Student: What is the target?

Tutor: The cell division protein ZapA from Sinobacterium. The site is a largely helical surface bordered by strands, and our 63-residue minibinder lays two helices against it.

Student: Here is the target sequence: MSNNTATVTILDRDYQISCEEQQQQELSDSAAKLDATMRDIRRTGKVIGLERIALMAGLNLSHELIRGVQQTSSSHIQQEKQLLSLNNRLDKAIAKYQRLNLRNNTPQQQP

And the starting binder: SSLLEAAVSNFEAAIEAAIELRLRRRRRSSSSSDDDDDDELEELIAAAIIEATIRFIMFLNNS

The predicted pose of the binder on its target:
């Protein structure tokens, strides 16, 4: 009743996220898991850029959660391929938004 | 289509919605296209991805 936002800390930065009071506990728990995963990914030094680190963390957590539900079988290899495909699709979506923003802010002619 | 593919589609939709929301707020400020603005844009996109990822994880936990 008091708040429609939650403040979460990711890589020592605060982010305000809209949520209902009922969801604040789940939101905080999910943010803590994301933060820990992002710190692990950043520590490897293989992923550059905050947005890419966040994407990789989300994909890793998604894979772990889906693995926990299914648990079994040789579909692990196919799930990894699907997660890599998701990462590529998300990279394209992010590039699309970056291109649209640059296009709006750049008064260049394009043939 | 598997359960994973449905979760992936929800993740993409959440990210696009979060990015669009933050970009709409950025457009209301003064529009300048400096390199500093590009770095700030990347941070806004990262924040949108972080929010969308948190909501996606919450969705998976409820499934």
């Amino acid at each position: 009743m008091s708040n429609n936002t939650a403040t979460v800390t990711i890589l020592d930065r605060d982010y305000q996220i809209s949520c209902e009071e009922q969801q604040q506990q789940e939101l905080s728990d999910s943010a803590a898991k994301l933060d820990a995963t992002m710190r692990d990914i950043r520590r490897t030094g293989k992923v550059i850029g905050l947005e890419r680190i966040a994407l990789m963390a989300g994909l890793n957590l998604s894979h772990e959660l889906i693995r926990g539900v299914q648990q079994t079988s040789s579909s692990h290899i196919q799930q990894e391929k699907q997660l890599l495909s998701l990462n590529n699709r998300l990279d394209k979506a992010i590039a699309k938004y970056q291109r649209l923003n640059l296009r709006n802010n750049t008064p260049q002619q394009q043939p | 289509s598997s359960l994973l593919e449905a979760a992936v589609s929800n993740f993409e939709a959440a990210i696009e919605a979060a990015i669009e929301l933050r970009l709409r707020r950025r457009r209301r400020s003064s529009s300048s296209s400096d390199d500093d603005d590009d770095d700030e844009l990347e941070e806004l996109i990262a924040a949108a991805i972080i929010e969308a990822t948190i909501r996606f994880i919450m969705f998976l936990n409820n499934s």

Tutor: Every structure and effect on binding here is a model's prediction, with no assay behind it. Each mutant alters the binder and is compared with the parent sequence, the best design so far.

Student: What happens with p.Ser9Ala, p.Glu12Leu, p.Ala48Arg and p.Ile57Met?

Tutor: They are predicted to stabilize the complex, giving a new parent sequence. Flexible Met57 keeps isoleucine's contacts with target Ser30 and Leu61 and adds Lys33 and Leu65. Leu12 still touches target Leu86, while the salt bridge to Arg89 passes to binder Glu16. Positions 9 and 48 make no lasting contact. The pose also shifts, so no single change earns the credit.

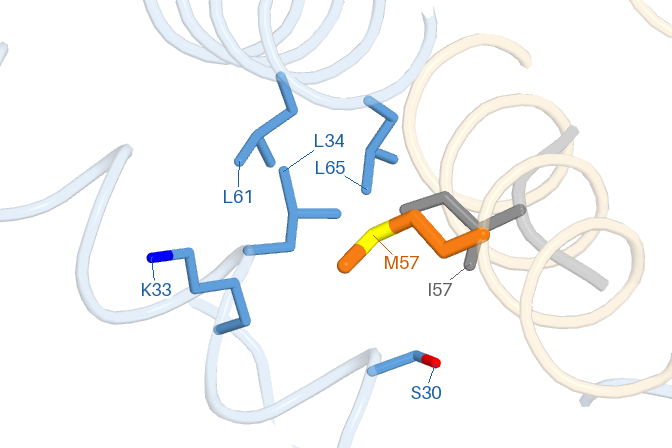
Position 57 with p.Ile57Met, the old side chain gray, the new orange, and target Ser30, Lys33, Leu61 and Leu65 blue. Dashes in these pictures mark polar contacts in a single prediction; the text counts only contacts that most of the models share.

Student: And p.Glu16Tyr?

Tutor: Predicted stability is about unchanged, so the parent sequence stays. Tyrosine gives up the salt bridge to target Arg89 and finds no steady partner. That bridge may be dispensable, or new packing by binder Val8, Phe11 and Leu12 may compensate.

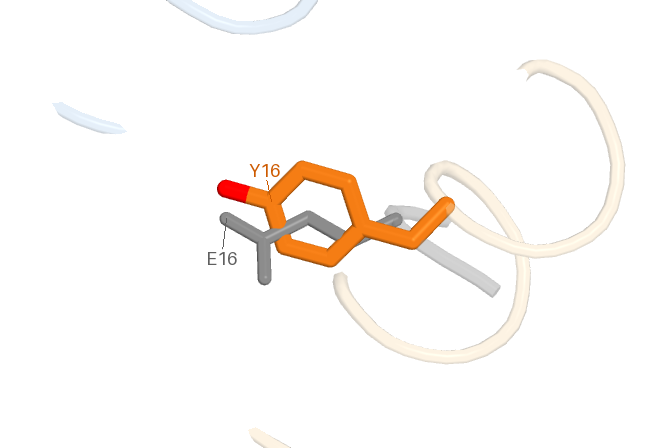
The p.Glu16Tyr change, with no target residue close enough to draw.

Student: How about p.Leu23Glu with p.Phe56His?

Tutor: Again the prediction hardly moves, and neither is kept. Position 23 switches from target Lys96 to Leu100. His56 loses phenylalanine's contact with target Ile66 but hydrogen-bonds to Ser62, perhaps an even trade.

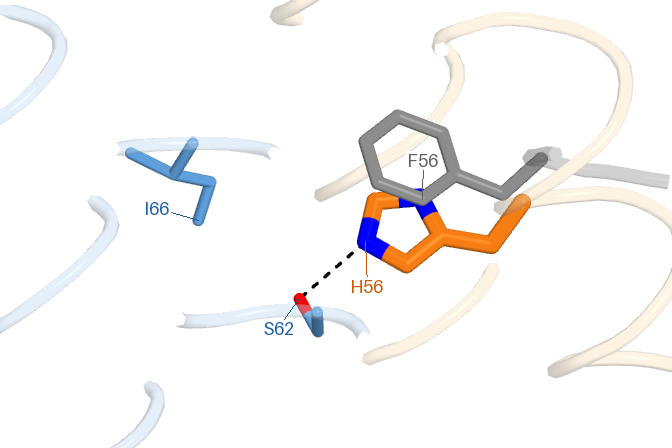
The p.Phe56His change beside target Ser62 and Ile66.

Student: What about p.Glu5Tyr, p.Ile19Met, p.Arg55His and p.Met58Arg?

Tutor: This mutant is predicted to destabilize the complex. His55 rests on target Ile17, losing arginine's hydrogen bonds to Ser18, although Arg58 bonds to the Ser18 backbone and Gln23. Tyr5 gains packing on target Gln82 and Leu86, while Met19 leaves Leu55 for Lys96 and Tyr97. Any of these could be responsible.

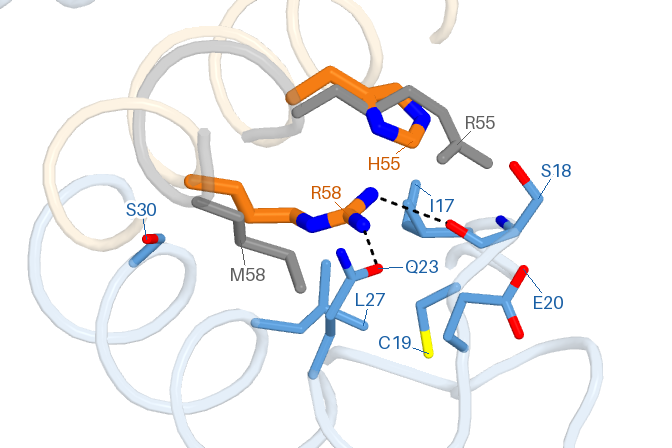
The p.Met58Arg and p.Arg55His changes near target Ile17, Ser18, Gln23 and Leu27.

Student: And p.Ile19Leu with p.Leu44Glu?

Tutor: The pair is predicted to stabilize the complex and joins the parent sequence. Leu19 keeps target Leu55 and exchanges Ala93 for the broad ring of Tyr97. Position 44 stays off the interface, where a charge plausibly suits solvent better than leucine. Their contributions cannot be separated.

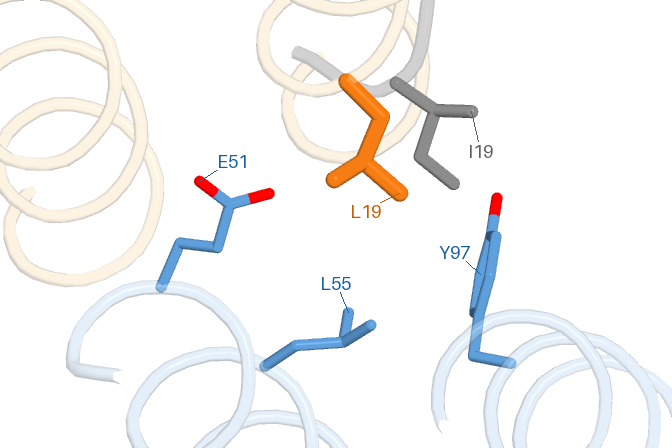
The p.Ile19Leu change with target Glu51, Leu55 and Tyr97.

Student: What do p.Glu5Tyr, p.Glu42Asp, p.Phe56Leu and p.Asn61Gln do?

Tutor: Together they are predicted to destabilize the complex. Shorter Asp42 loses glutamate's packing and its hydrogen bond to the target Leu50 backbone, yet remains near negatively charged Glu51. Leu56 loses target Ile66. These losses may outweigh Tyr5 reaching target Gln82 and Gln61 hydrogen-bonding to Ser30.

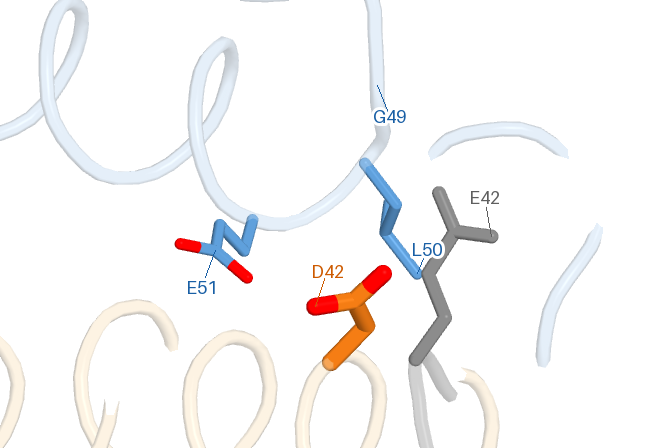
The p.Glu42Asp change beside target Gly49, Leu50 and Glu51.

Student: And p.Ile45Ala alone?

Tutor: It is predicted to destabilize the complex. Both side chains touch target Glu51, but alanine probably covers less of it. Binder Ile15 also loses target Tyr97.

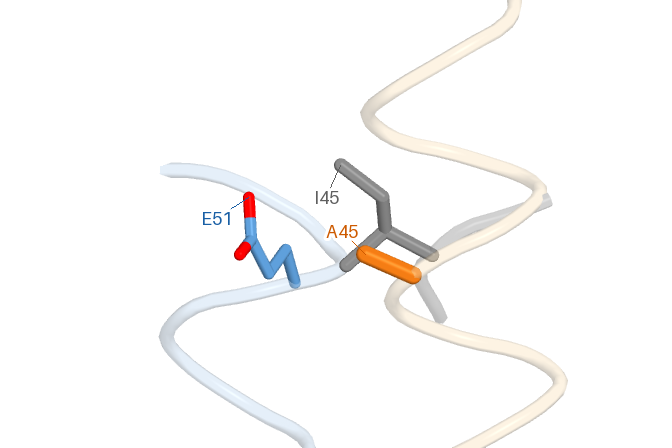
The p.Ile45Ala change next to target Glu51.

Student: Suppose it comes with p.Arg26Tyr, p.Ala46Ser and p.Asn62Pro?

Tutor: Destabilization is predicted here too. Ala45 now loses target Glu51, polar Ser46 only grazes Leu50 and Tyr15, and Pro62 gives up asparagine's hydrogen bond to Glu26. Proline may also disturb the helix end. Tyr26 merely brushes target Asn104.

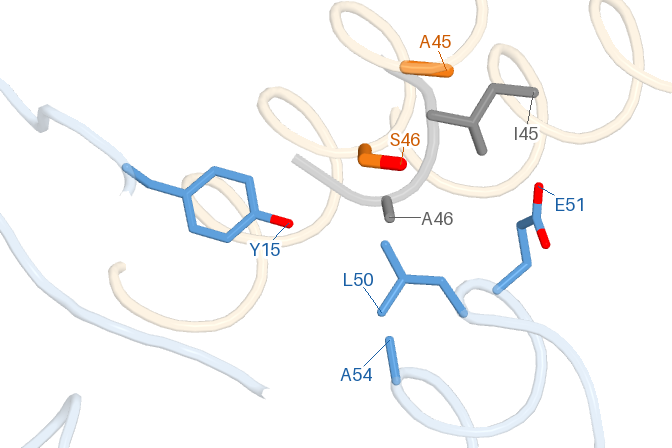
The p.Ala46Ser and p.Ile45Ala changes near target Tyr15, Leu50 and Glu51.

Student: What about p.Leu60Val?

Tutor: That is predicted to stabilize the complex, so it enters the parent sequence. Leucine packs against target Leu65, whereas valine only skims Leu65 and Val69. Binder Leu4 gains target Ile66, so a smaller side chain may let its neighbors settle, but the contacts offer no clear explanation.

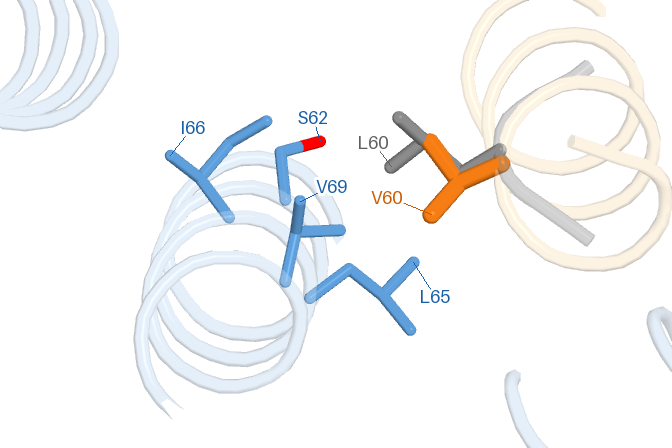
The p.Leu60Val change near target Leu65, Ile66 and Val69.

Student: And p.Leu4Phe, p.Glu5Asn, p.Phe11Val and p.Arg26Phe?

Tutor: They are predicted to destabilize the complex greatly. Phe11 lies against target Gly58 and Ser62, whose small size leaves room for a ring, and valine scarcely reaches Ser62. Asn5 loses target Leu86, Phe4 adds Leu83 to Ile66, and position 26 remains unengaged. Shrinking Phe11 is a plausible cause, though not isolated.

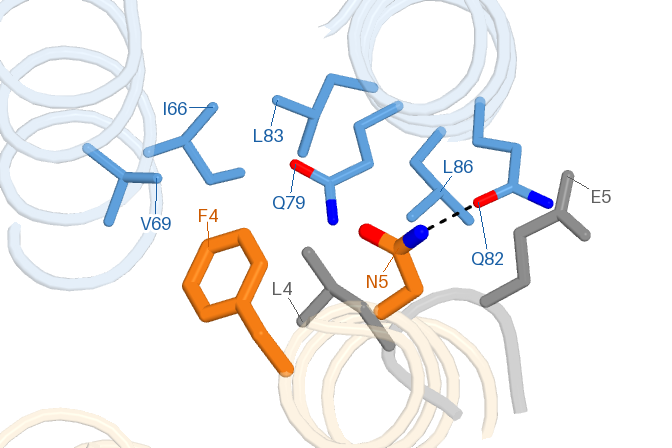
The p.Leu4Phe and p.Glu5Asn changes near target Ile66, Gln82, Leu83 and Leu86.

Student: How do p.Leu21Asp and p.Arg28Glu fare?

Tutor: They are predicted to destabilize the complex, though neither position holds the target before or after. Binder Leu4 loses target Ile66. The effect may be indirect, since aspartate is a poor helix former.

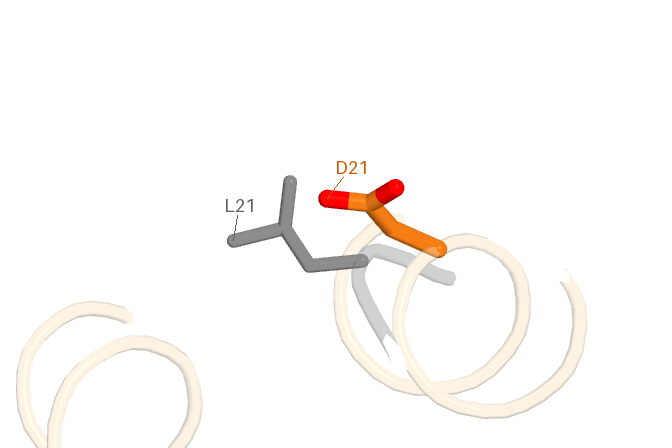
The p.Leu21Asp change, with no target residue within drawing range.

Student: What of p.Phe11Met, p.Glu42Ile, p.Arg48Ala and p.Met58Phe?

Tutor: Severe destabilization is predicted, and the binder cannot be placed reliably, so new contacts are unknown. The mutant removes the ring on target Gly58 and Ser62, Glu42's hydrogen bonds to the Leu50 and Glu51 backbone, and the flexible methionine on Gln23, Glu26 and Leu27. Arg48 has no steady partner to lose.

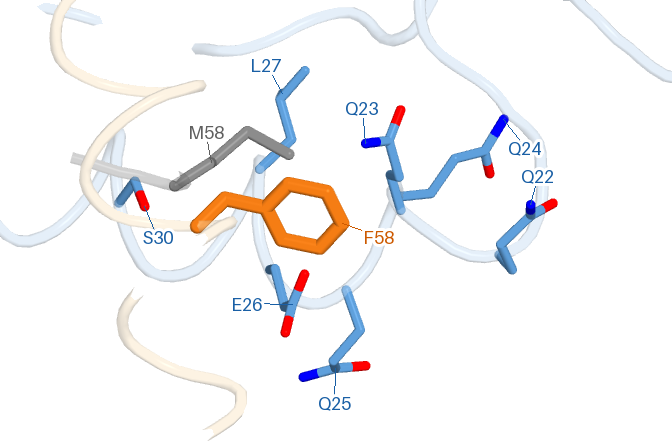
The p.Met58Phe change overlaid on the parent sequence's pose, near target Gln23, Glu26 and Leu27.

Student: And p.Arg22Leu?

Tutor: This change is predicted to destabilize the complex. Leucine packs against target Glu51 and Tyr97 but cannot replace arginine's salt bridge to Glu51, and binder Glu42 loses a hydrogen bond nearby. A positive charge seems to suit this acidic spot.

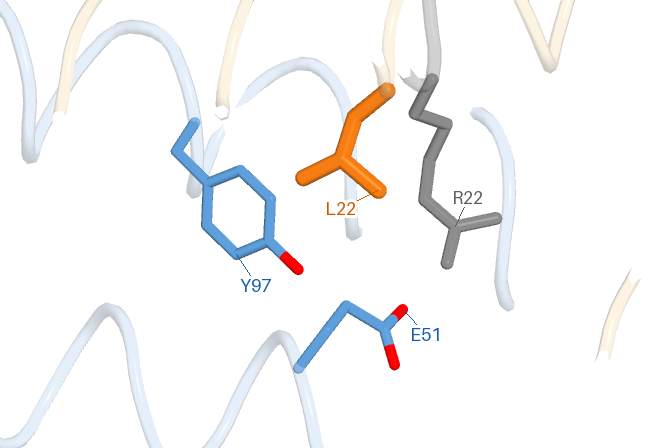
The p.Arg22Leu change with target Glu51 and Tyr97.

Student: What does p.Ile45Ala do now that the parent sequence has Val60?

Tutor: It is again predicted to destabilize the complex. Contact with target Glu51 persists, so the contacts explain little, but the repeat suggests that isoleucine's bulk matters.

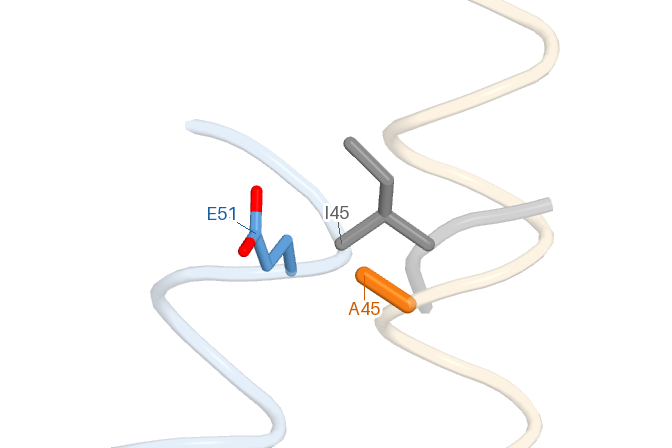
The p.Ile45Ala change beside target Glu51.

Student: And p.Leu4Gln with p.Arg26Phe?

Tutor: The pair is predicted to destabilize the complex sharply. Polar Gln4 leaves hydrophobic target Ile66 for Val69, while Phe26 gains Leu100 and Arg103. Both mutants carrying Phe26 also replace Leu4, so the blame stays unassigned.

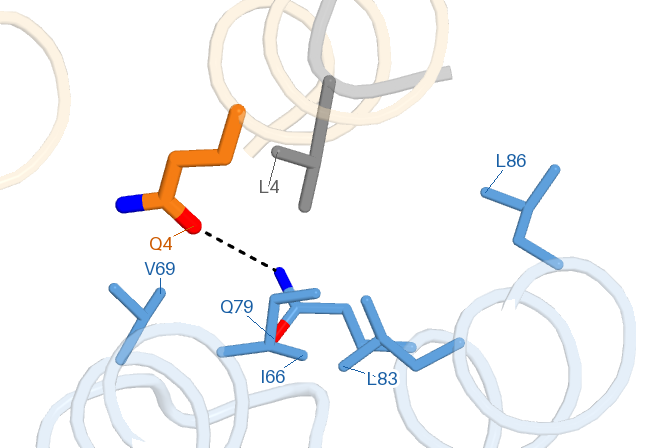
The p.Leu4Gln change near target Ile66 and Val69.

Student: What about p.Leu4His, p.Phe11Asn, p.Ile54Lys and p.Arg55Tyr?

Tutor: A large destabilization is predicted, with no trustworthy placement of the binder. In the parent sequence, Ile54 sits among target Ile17, Ala31 and Leu34, where burying a lysine should be costly. The mutant also makes the groups facing target Ile66 and Gly58 polar, and removes the arginine bonded to Ser18.

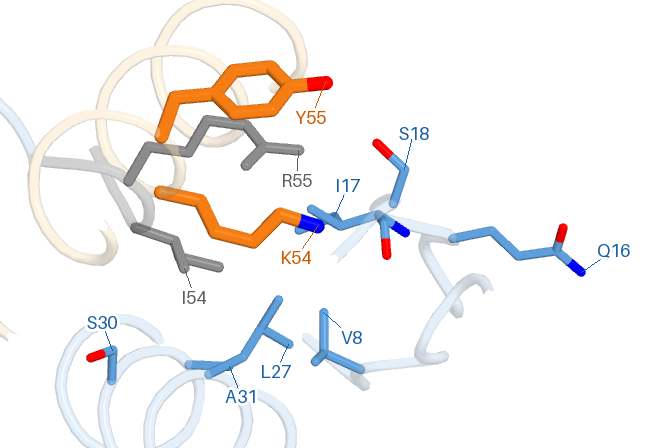
The p.Ile54Lys and p.Arg55Tyr changes overlaid on the parent sequence's pose, near target Ile17, Ser18 and Ala31.

Student: And p.Glu51Ser in the binder?

Tutor: The predicted effect is about neutral, and it is not retained. Serine has only a glancing contact with target Ile17, where glutamate packs, and binder Arg55 loses its bond to the Ser18 backbone. Neither seems essential.

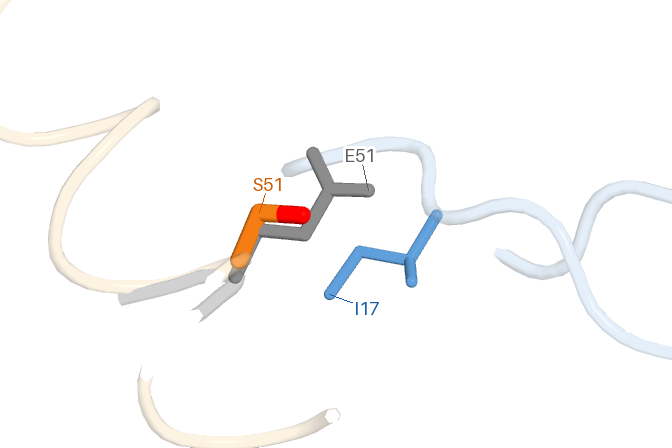
The p.Glu51Ser change beside target Ile17.

Student: How about p.Arg26Asn, p.Ile49Tyr, p.Glu51Lys and p.Phe56Trp?

Tutor: These are predicted to destabilize the complex strongly. Trp56 hydrogen-bonds to target Ser62 but loses Leu65 and Ile66. Tyr49 keeps target Ala54 and Leu55, Lys51 keeps Ile17, and Asn26 grazes Leu100 and Arg103. Binder Phe11 and Glu42 lose packing, so the larger rings may be crowding the interface.

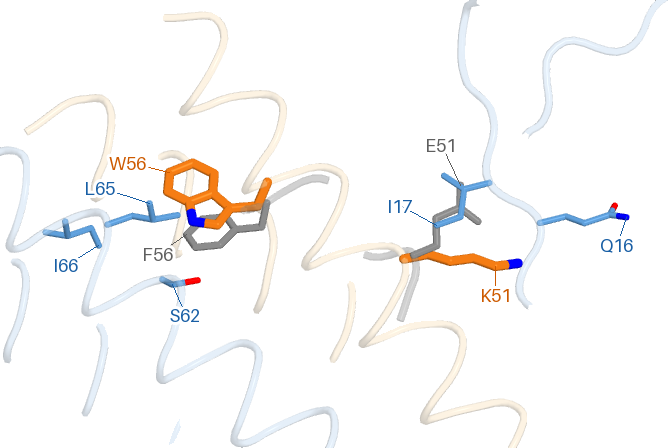
The p.Phe56Trp and p.Glu51Lys changes near target Ile17, Ser62, Leu65 and Ile66.

Student: Which design is best overall?

Tutor: The one carrying p.Ser9Ala, p.Glu12Leu, p.Ile19Leu, p.Leu44Glu, p.Ala48Arg, p.Ile57Met and p.Leu60Val. It is predicted to form a far more stable complex than the start, with a confidently modelled interface.

Its sequence is: SSLLEAAVANFLAAIEAALELRLRRRRRSSSSSDDDDDDELEEEIAARIIEATIRFMMFVNNS

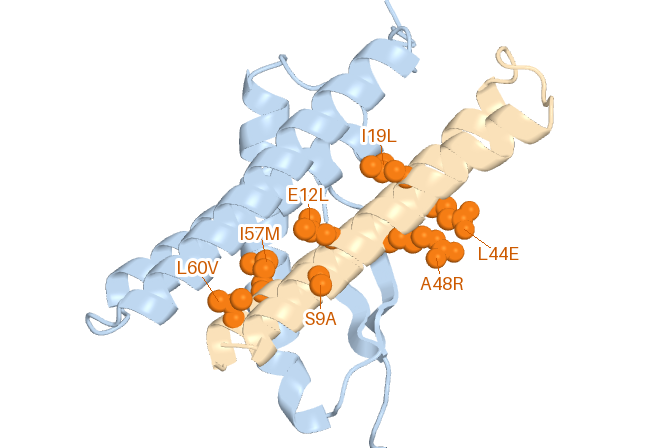
The final complex, target pale blue and binder pale orange, with side chains that differ from the start as orange spheres.

Student: So what does this target want?

Tutor: The predictions favor a hydrophobic face on the binder's second helix: Ile49 on target Ala54 and Leu55, Ile50 and Ile54 around Leu34, Phe56 and Met57 around Leu65, and Met58 on Leu27. The first helix adds Leu4 on target Ile66, a ring at 11 over Gly58, and leucine at 19 on Tyr97. Most of this rests on modelled contacts or combined changes.

Single changes support positive Arg22 and bulky Ile45 against target Glu51, and valine over leucine at 60, while binder positions 16 and 51 tolerate the substitutions tried alone. At the edges, the favored design has Glu42 bonding to the target Leu50 backbone, Glu43 pairing with Arg13, and Arg55 bonding to Ser18.

The predictions argue against putting charged or small residues in the hydrophobic face, enlarging several packed side chains at once, or assuming that positions away from the interface are free to change.